Q: The target is the chromosome partitioning protein ParA from Gammaproteobacteria, possibly a single domain of it.

Target sequence: MSIQNIRLLLNQLQDEIRTTDLDPETRRMIEDLEAEVQSVHDIDSDDADRDMDGADTTQIAEQATLLETRFAAEHPTAERVMREIINTLARIGI

Starting antibody Fv: VH: EVQLVQSGAEVKKPGASVKVSCKASGYYFLVSVMYWVRQAPGQGLEWIGEILTRYRDTNFNEKFKSRATLTVDTSTSTAYLELSSLRSEDTAVYYCARNASLDYWGQGTLVTVSS VL: DIQMTQSPSSLSASVGDRVTITCKASQNINNYLAWFQQKPGKAPKGLIRSANRLRSGVPSRFSGSGSGTDFTLTISSLQPEDFATYYCQQYYDNRTTFGQGTKVEIK

A model of the two together, with the target as the first chain:
Amino acid sequence: MSIQNIRLLLNQLQDEIRTTDLDPETRRMIEDLEAEVQSVHDIDSDDADRDMDGADTTQIAEQATLLETRFAAEHPTAERVMREIINTLARIGI
Amino acid sequence: EVQLVQSGAEVKKPGASVKVSCKASGYYFLVSVMYWVRQAPGQGLEWIGEILTRYRDTNFNEKFKSRATLTVDTSTSTAYLELSSLRSEDTAVYYCARNASLDYWGQGTLVTVSS
Amino acid sequence: DIQMTQSPSSLSASVGDRVTITCKASQNINNYLAWFQQKPGKAPKGLIRSANRLRSGVPSRFSGSGSGTDFTLTISSLQPEDFATYYCQQYYDNRTTFGQGTKVEIK
Repeated sequence: MSIQNIRLLLNQLQDEIRTTDLDPETRRMIEDLEAEVQSVHDIDSDDADRDMDGADTTQIAEQATLLETRFAAEHPTAERVMREIINTLARIGI
Repeated sequence: EVQLVQSGAEVKKPGASVKVSCKASGYYFLVSVMYWVRQAPGQGLEWIGEILTRYRDTNFNEKFKSRATLTVDTSTSTAYLELSSLRSEDTAVYYCARNASLDYWGQGTLVTVSS
Repeated sequence: DIQMTQSPSSLSASVGDRVTITCKASQNINNYLAWFQQKPGKAPKGLIRSANRLRSGVPSRFSGSGSGTDFTLTISSLQPEDFATYYCQQYYDNRTTFGQGTKVEIK
């Protein structure tokens, strides 16, 4: 249960959507989430189990729920990956 | 600031049920895990179970699985533990705590089971 | 389940002493270990997560070390407010378990 697991799941998400024609807004949301996860990883080095009190950790959780909602109607495999990301965030307290 | 505020003390007879509440504030409740832990008088900490608040998935210590129920009310950011078929050995302080590493704890709820 | 064994069960110490508490896991838990302090009538308070990461607001005299199966909590110079019971917790799997506790008492 770590921020590194989130990065692995984001790589899996990219694989699931590699051939999908996503709208520009959804593509931007994915890029923003990846950037926020990278920012948390850089601060917390290789151990991504962190005791967080910053707005950026809440922002990761909020961005993930928005993406999961957008995938729910048309991208069920991507939605399942987003659910795993959300559950991992919940356990590590991001 | 993160706060977990629990319901007040309960006195129960053997065979009854108890429902303890834990109201959360100061964080994004909808993407979180609530843990339930108990401590009998003079004893150590014992994990009861967990609930993931968004999808309501649960996981239990097998000792409690047949008697414990975990629920959430997302509109009030409140988690609940219900423990049925109470016995005298269930007398304990019951805590809610959040995240896998239990970074914030409720104040505890004393449940006394006596005949 | 992963068993967590603390040593010692209790100890007596004086203000200013260096105190060391150990916690052993029955299997590898990497660094998924937390330490807690509990005073009578109070909920536990988190001290350390990830074996060695001090939580916000915890005095620097507390430190943690170890990985795998053997872990140590150290208080470099014991203060009057540090007399309490200390617990370790593994959160490696989704079936978290605690050590039995170590009571630190005034000598």

A: All structures and binding changes here are computed predictions, not laboratory measurements.

Q: With the heavy (H:) and light (L:) chains each numbered sequentially, how would valine in place of H:Tyr55, with serine in place of L:Tyr91, change the interaction?

A: It is predicted to weaken it greatly, so the starting design remains the template. H:Tyr55, in CDR-H2, hydrogen-bonds to target Glu68 and lies against Arg83, Ile86 and Asn87, whereas L:Tyr91, in CDR-L3, only grazes target Met1. The candidate has no reliable pose. Valine lacks tyrosine's reach and hydroxyl, making it the likelier culprit, but the substitutions are not separated.

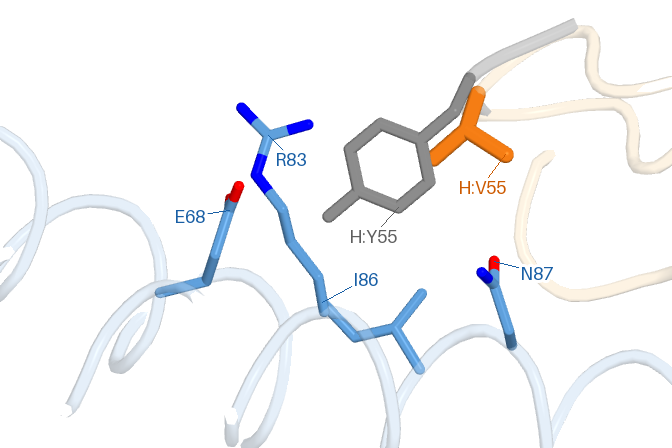
Valine in place of H:Tyr55, laid onto the starting pose near target Glu68, Arg83, Ile86 and Asn87, with the old side chain gray, the new one orange and target residues blue. In every panel, a dashed line is a polar contact in that particular model; the description keeps to bonds found in a majority of the models.

Q: Would you expect valine in place of L:Asp93 to destabilise the complex?

A: No, predicted stability stays about the same, and the template is unchanged. This CDR-L3 aspartate only brushes target Met1, and valine makes no lasting contact. Elsewhere, L:Arg49 gains a salt bridge to target Asp53 and L:Asn94 a hydrogen bond to target Arg91, without evident benefit.

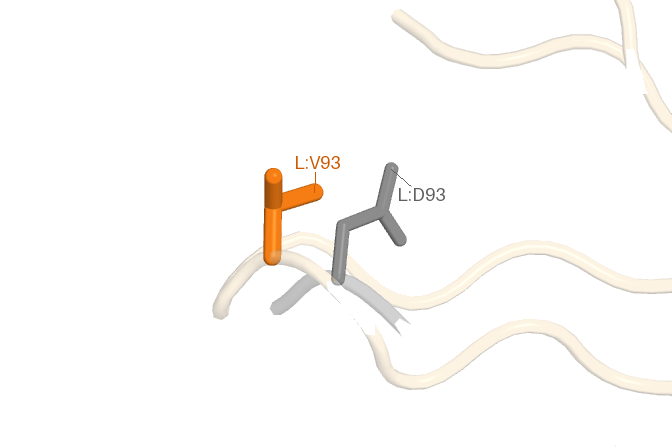
Valine in place of L:Asp93, with no target residue near enough to draw.

Q: What would you expect asparagine in place of H:Ala100 to do to binding strength, if anything?

A: Probably strengthen it, by the predictions, and this candidate becomes the template. The CDR-H3 alanine touches target Met1 and Arg91, and its backbone hydrogen-bonds to that of Arg91. Asparagine gives up the Met1 contact but keeps the backbone bond and adds another to the Arg91 backbone. H:Leu52 and L:Asn94 also pick up Arg91, so a larger side chain may help the binder settle around that residue.

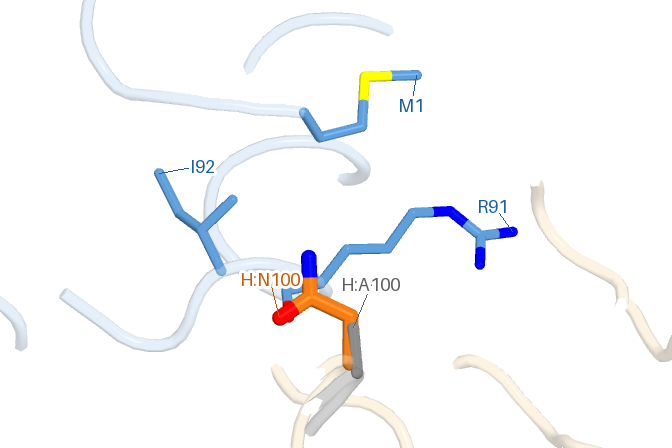
Asparagine in place of H:Ala100, with target Met1, Arg91 and Ile92.

Q: What verdict would you give alanine in place of H:Val33, with methionine in place of L:Tyr91?

A: Favourable: predicted binding goes up, and both substitutions enter the template. In CDR-H1, valine rests on target Ala90 and Arg91, while alanine rests on Ala90 and forms a backbone hydrogen bond with it, perhaps because a smaller side chain allows a closer approach. L:Met91 bonds backbone to backbone with target Met1, where the tyrosine has no stable contact.

H:Asp57 also gains a hydrogen bond to target Asn87, and L:Tyr32 one to target Ser2, while H:Tyr28 leaves target Ala61 and Glu62. Neither substitution can be credited alone.

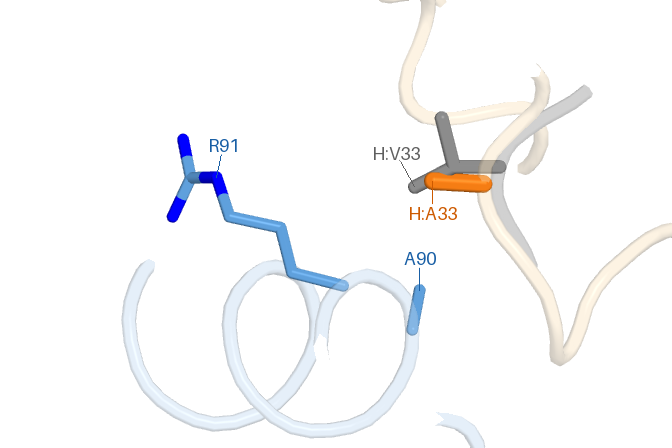
Alanine in place of H:Val33, with target Ala90 and Arg91.

Q: Is the candidate with phenylalanine in place of L:Tyr92 affinity-enhancing, affinity-reducing or neutral?

A: Neutral in the predictions, so the template stays. This CDR-L3 tyrosine has a backbone hydrogen bond to target Met1, which phenylalanine hardly reaches. Neither that bond nor the hydroxyl seems essential.

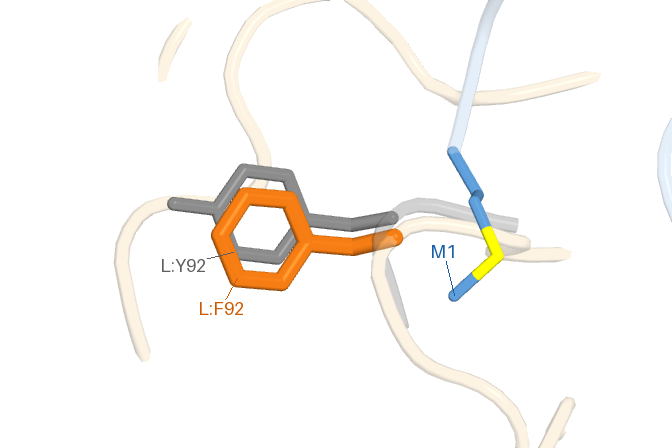
Phenylalanine in place of L:Tyr92, with target Met1.

Q: Where does a candidate with aspartate in place of H:Ser32 and glycine in place of H:Tyr35 land relative to the template?

A: Far below it in predicted binding, with no dependable pose, so both are dropped. In CDR-H1, the serine only skims target Ala90 and Gly93, and the tyrosine skims target Arg91. Such light contacts do not explain the loss. Aspartate may put charge in a poorly solvated spot, or glycine may remove support for the binding loops.

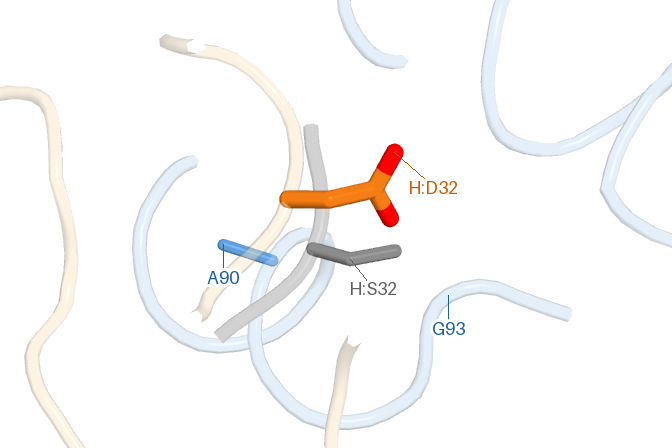
Aspartate in place of H:Ser32, with target Ala90 and Gly93.

Q: How would serine in place of H:Tyr55, with glutamine in place of L:Arg49, change the interaction?

A: It is expected to weaken it sharply, and the template stands. Again no credible pose emerges. The tyrosine spans target Glu68, Arg83 and Ile86, while framework residue L:Arg49 by now only grazes target Asp44, Arg50 and Met52. Serine, like valine, is too short to cover the ring's patch, which suggests size matters here, although both come with a second substitution.

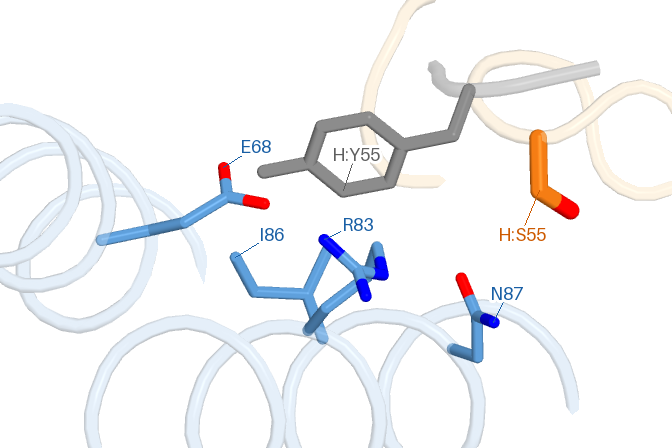
Serine in place of H:Tyr55, with target Glu68, Arg83, Ile86 and Asn87.

Q: Would you expect serine in place of H:Tyr28, with glutamate in place of L:Tyr32, to destabilise the complex?

A: No, the complex is predicted to be stabilised, and this is the new template. Neither residue at H:28 holds a contact. In CDR-L1, the tyrosine touches and hydrogen-bonds to target Ser2, whereas glutamate lies against target Met1 and bonds to its backbone. A carboxylate could suit the positively charged start of the target chain, but the serine's share of the gain is unknown.

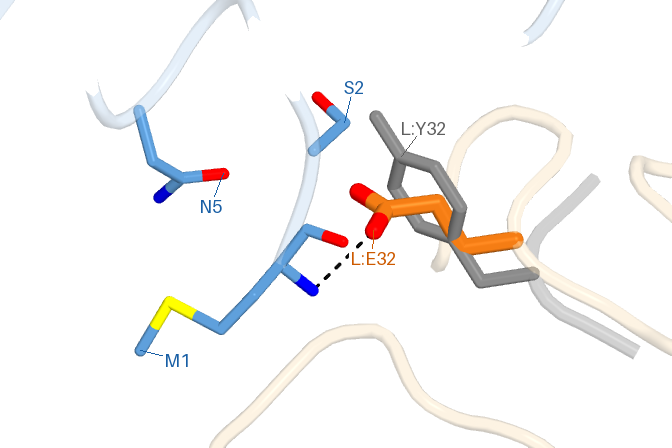
Glutamate in place of L:Tyr32, with target Met1, Ser2 and Asn5.

Q: What, if anything, would glutamate in place of H:Asp57 do to binding strength?

A: Probably nothing, according to the predictions, so aspartate stays. In CDR-H2, it forms a salt bridge with target Arg83 and a hydrogen bond with Asn87. The longer glutamate keeps only the Asn87 bond. H:Tyr55 also loses target Glu68, while H:Asn100 gains target Ile92, so the lost contacts appear dispensable or offset.

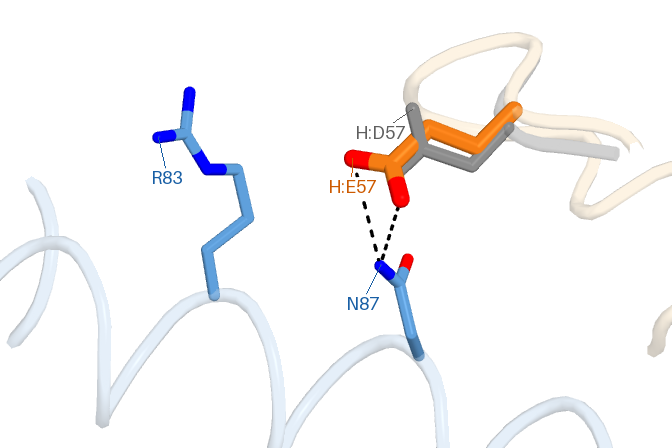
Glutamate in place of H:Asp57, with target Arg83 and Asn87.

Q: What is your verdict on phenylalanine in place of L:Leu54, with tyrosine in place of L:Met91?

A: Neutral: predicted binding is flat, and neither is kept. The CDR-L2 leucine has no consistent contact, and phenylalanine merely brushes target Ala48 and Arg50. Tyrosine retains methionine's backbone bond to target Met1. CDR-H3 gains contact with target Ile92 and Met1, while H:Glu50 and L:Asn94 lose packing against target Arg91.

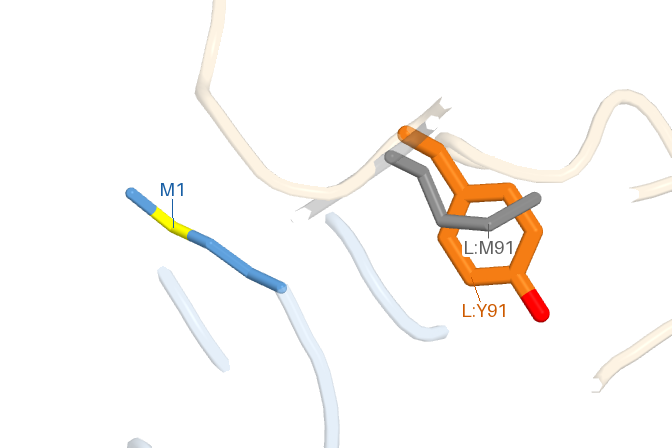
Tyrosine in place of L:Met91, with target Met1.

Q: How would you classify the effect on affinity of tyrosine in place of L:Met91 alone?

A: As neutral in the predictions, so methionine remains. The backbone bond to target Met1 survives with either side chain, while H:Ala33 trades its contacts with target Ala90 for packing on Arg91. This hints that H:Ala33 matters more in the earlier paired gain, though the template has since changed.

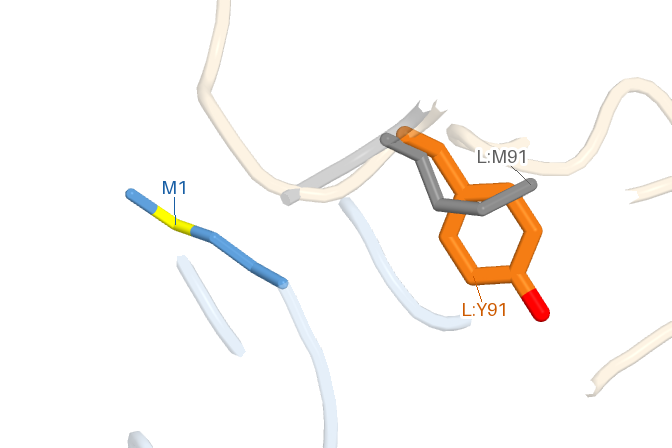
Tyrosine in place of L:Met91, next to target Met1.

Q: Where does tyrosine in place of both H:Arg54 and L:Met91 land against the template?

A: On par in the predictions, and the template holds. The CDR-H2 arginine leans on target Thr65, and tyrosine covers both Thr65 and Ile86, so positive charge seems unnecessary there. L:Tyr91 keeps the backbone bond to target Met1. Gains elsewhere come with lost packing, including that of H:Tyr55 on target Glu68.

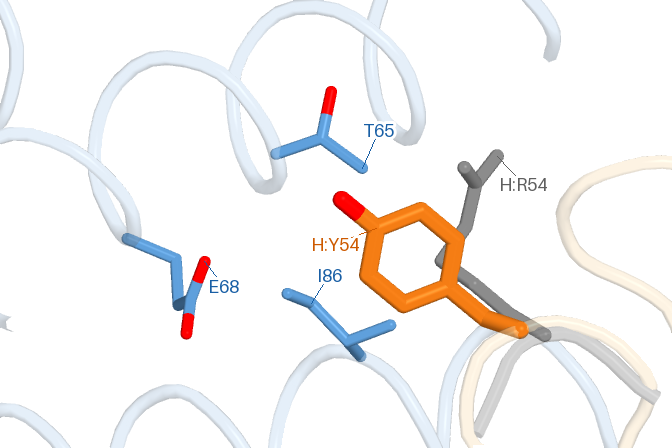
Tyrosine in place of H:Arg54, with target Thr65, Glu68 and Ile86.

Q: How would glutamate in place of H:Asp57, with tyrosine in place of L:Met91, change the interaction?

A: It likely wouldn't change the predicted strength, so neither carries forward. Here glutamate keeps aspartate's links to both target Arg83 and Asn87, and tyrosine keeps the backbone bond to target Met1. Glutamate fares alike with or without the salt bridge, suggesting that this bridge is not decisive.

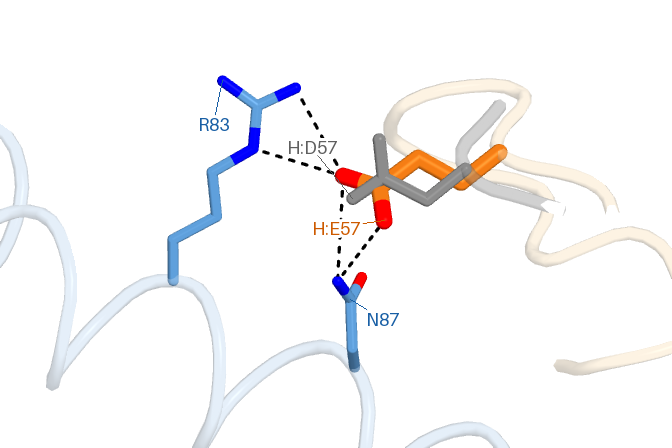
Glutamate in place of H:Asp57, beside target Arg83 and Asn87.

Q: Would you expect methionine in place of H:Asn100 to destabilise the complex?

A: No, computed stability is about the same, and asparagine stays. Both residues lie against target Arg91 and share a backbone hydrogen bond with it. Since methionine does as well, the earlier gain over alanine may owe more to size than to the amide.

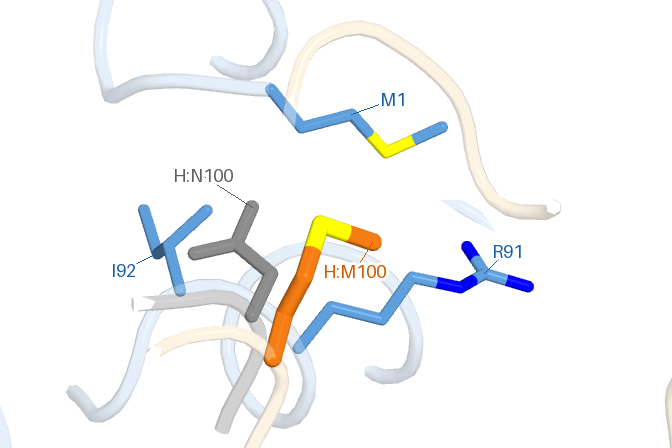
Methionine in place of H:Asn100, with target Met1, Arg91 and Ile92.

Q: What would histidine in place of H:Ala33, with tryptophan in place of H:Tyr35, do to binding strength?

A: Probably weaken it severely: the predictions give no trustworthy pose, and both are discarded. Alanine sits close enough to target Ala90 for a backbone hydrogen bond, and the tyrosine just reaches target Arg91. Larger side chains plausibly crowd this spot, though either could be responsible.

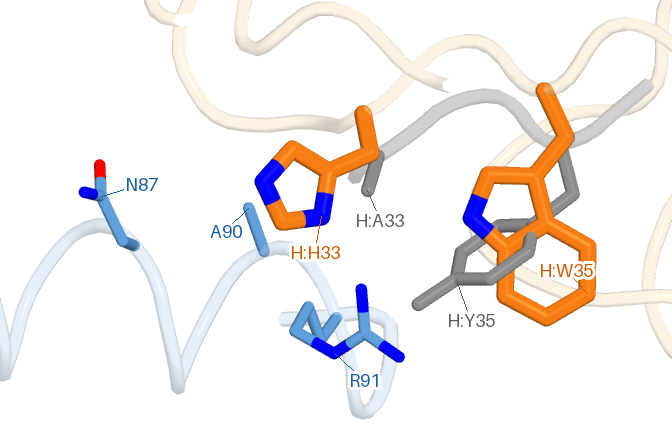
Histidine in place of H:Ala33 and tryptophan in place of H:Tyr35, with target Asn87, Ala90 and Arg91.

Q: Which design comes out best overall?

A: The template carrying H:Ser28, H:Ala33, H:Asn100, L:Glu32 and L:Met91. It is predicted to bind far better than the start, with moderate confidence in its interface.

Final sequence: VH: EVQLVQSGAEVKKPGASVKVSCKASGYSFLVSAMYWVRQAPGQGLEWIGEILTRYRDTNFNEKFKSRATLTVDTSTSTAYLELSSLRSEDTAVYYCARNNSLDYWGQGTLVTVSS VL: DIQMTQSPSSLSASVGDRVTITCKASQNINNELAWFQQKPGKAPKGLIRSANRLRSGVPSRFSGSGSGTDFTLTISSLQPEDFATYYCQQMYDNRTTFGQGTKVEIK

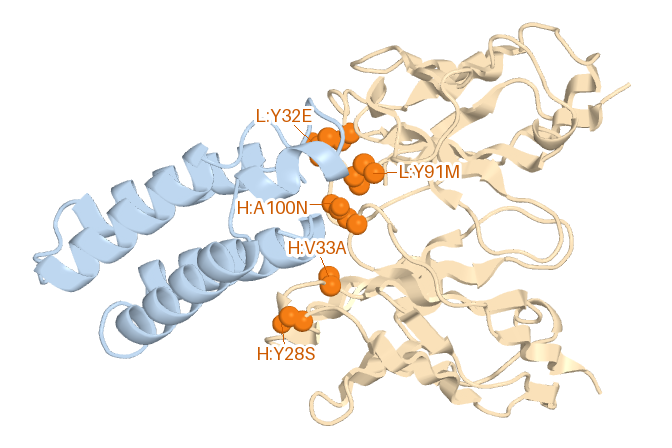
The final complex, with the target pale blue, the binder pale orange and side chains that differ from the start as orange spheres.

Q: What does this target want from a binder?

A: The predictions favour a close fit around the helix bearing target Arg83 to Arg91. That means a small residue at H:33 against Ala90, and asparagine or methionine at H:100 against Arg91, which also pairs with the acidic H:Glu50 and touches H:Leu52. They favour keeping the large aromatic H:Tyr55 over target Arg83 and Ile86, with either acid at H:57 beside target Asn87.

At target Met1, the favoured design offers L:Glu32 and backbone bonds from CDR-L3, where methionine or tyrosine serves at L:91. The predictions argue against shrinking H:55, adding bulk at H:33, charging H:32 or replacing H:Tyr35, though each warning rests on paired substitutions.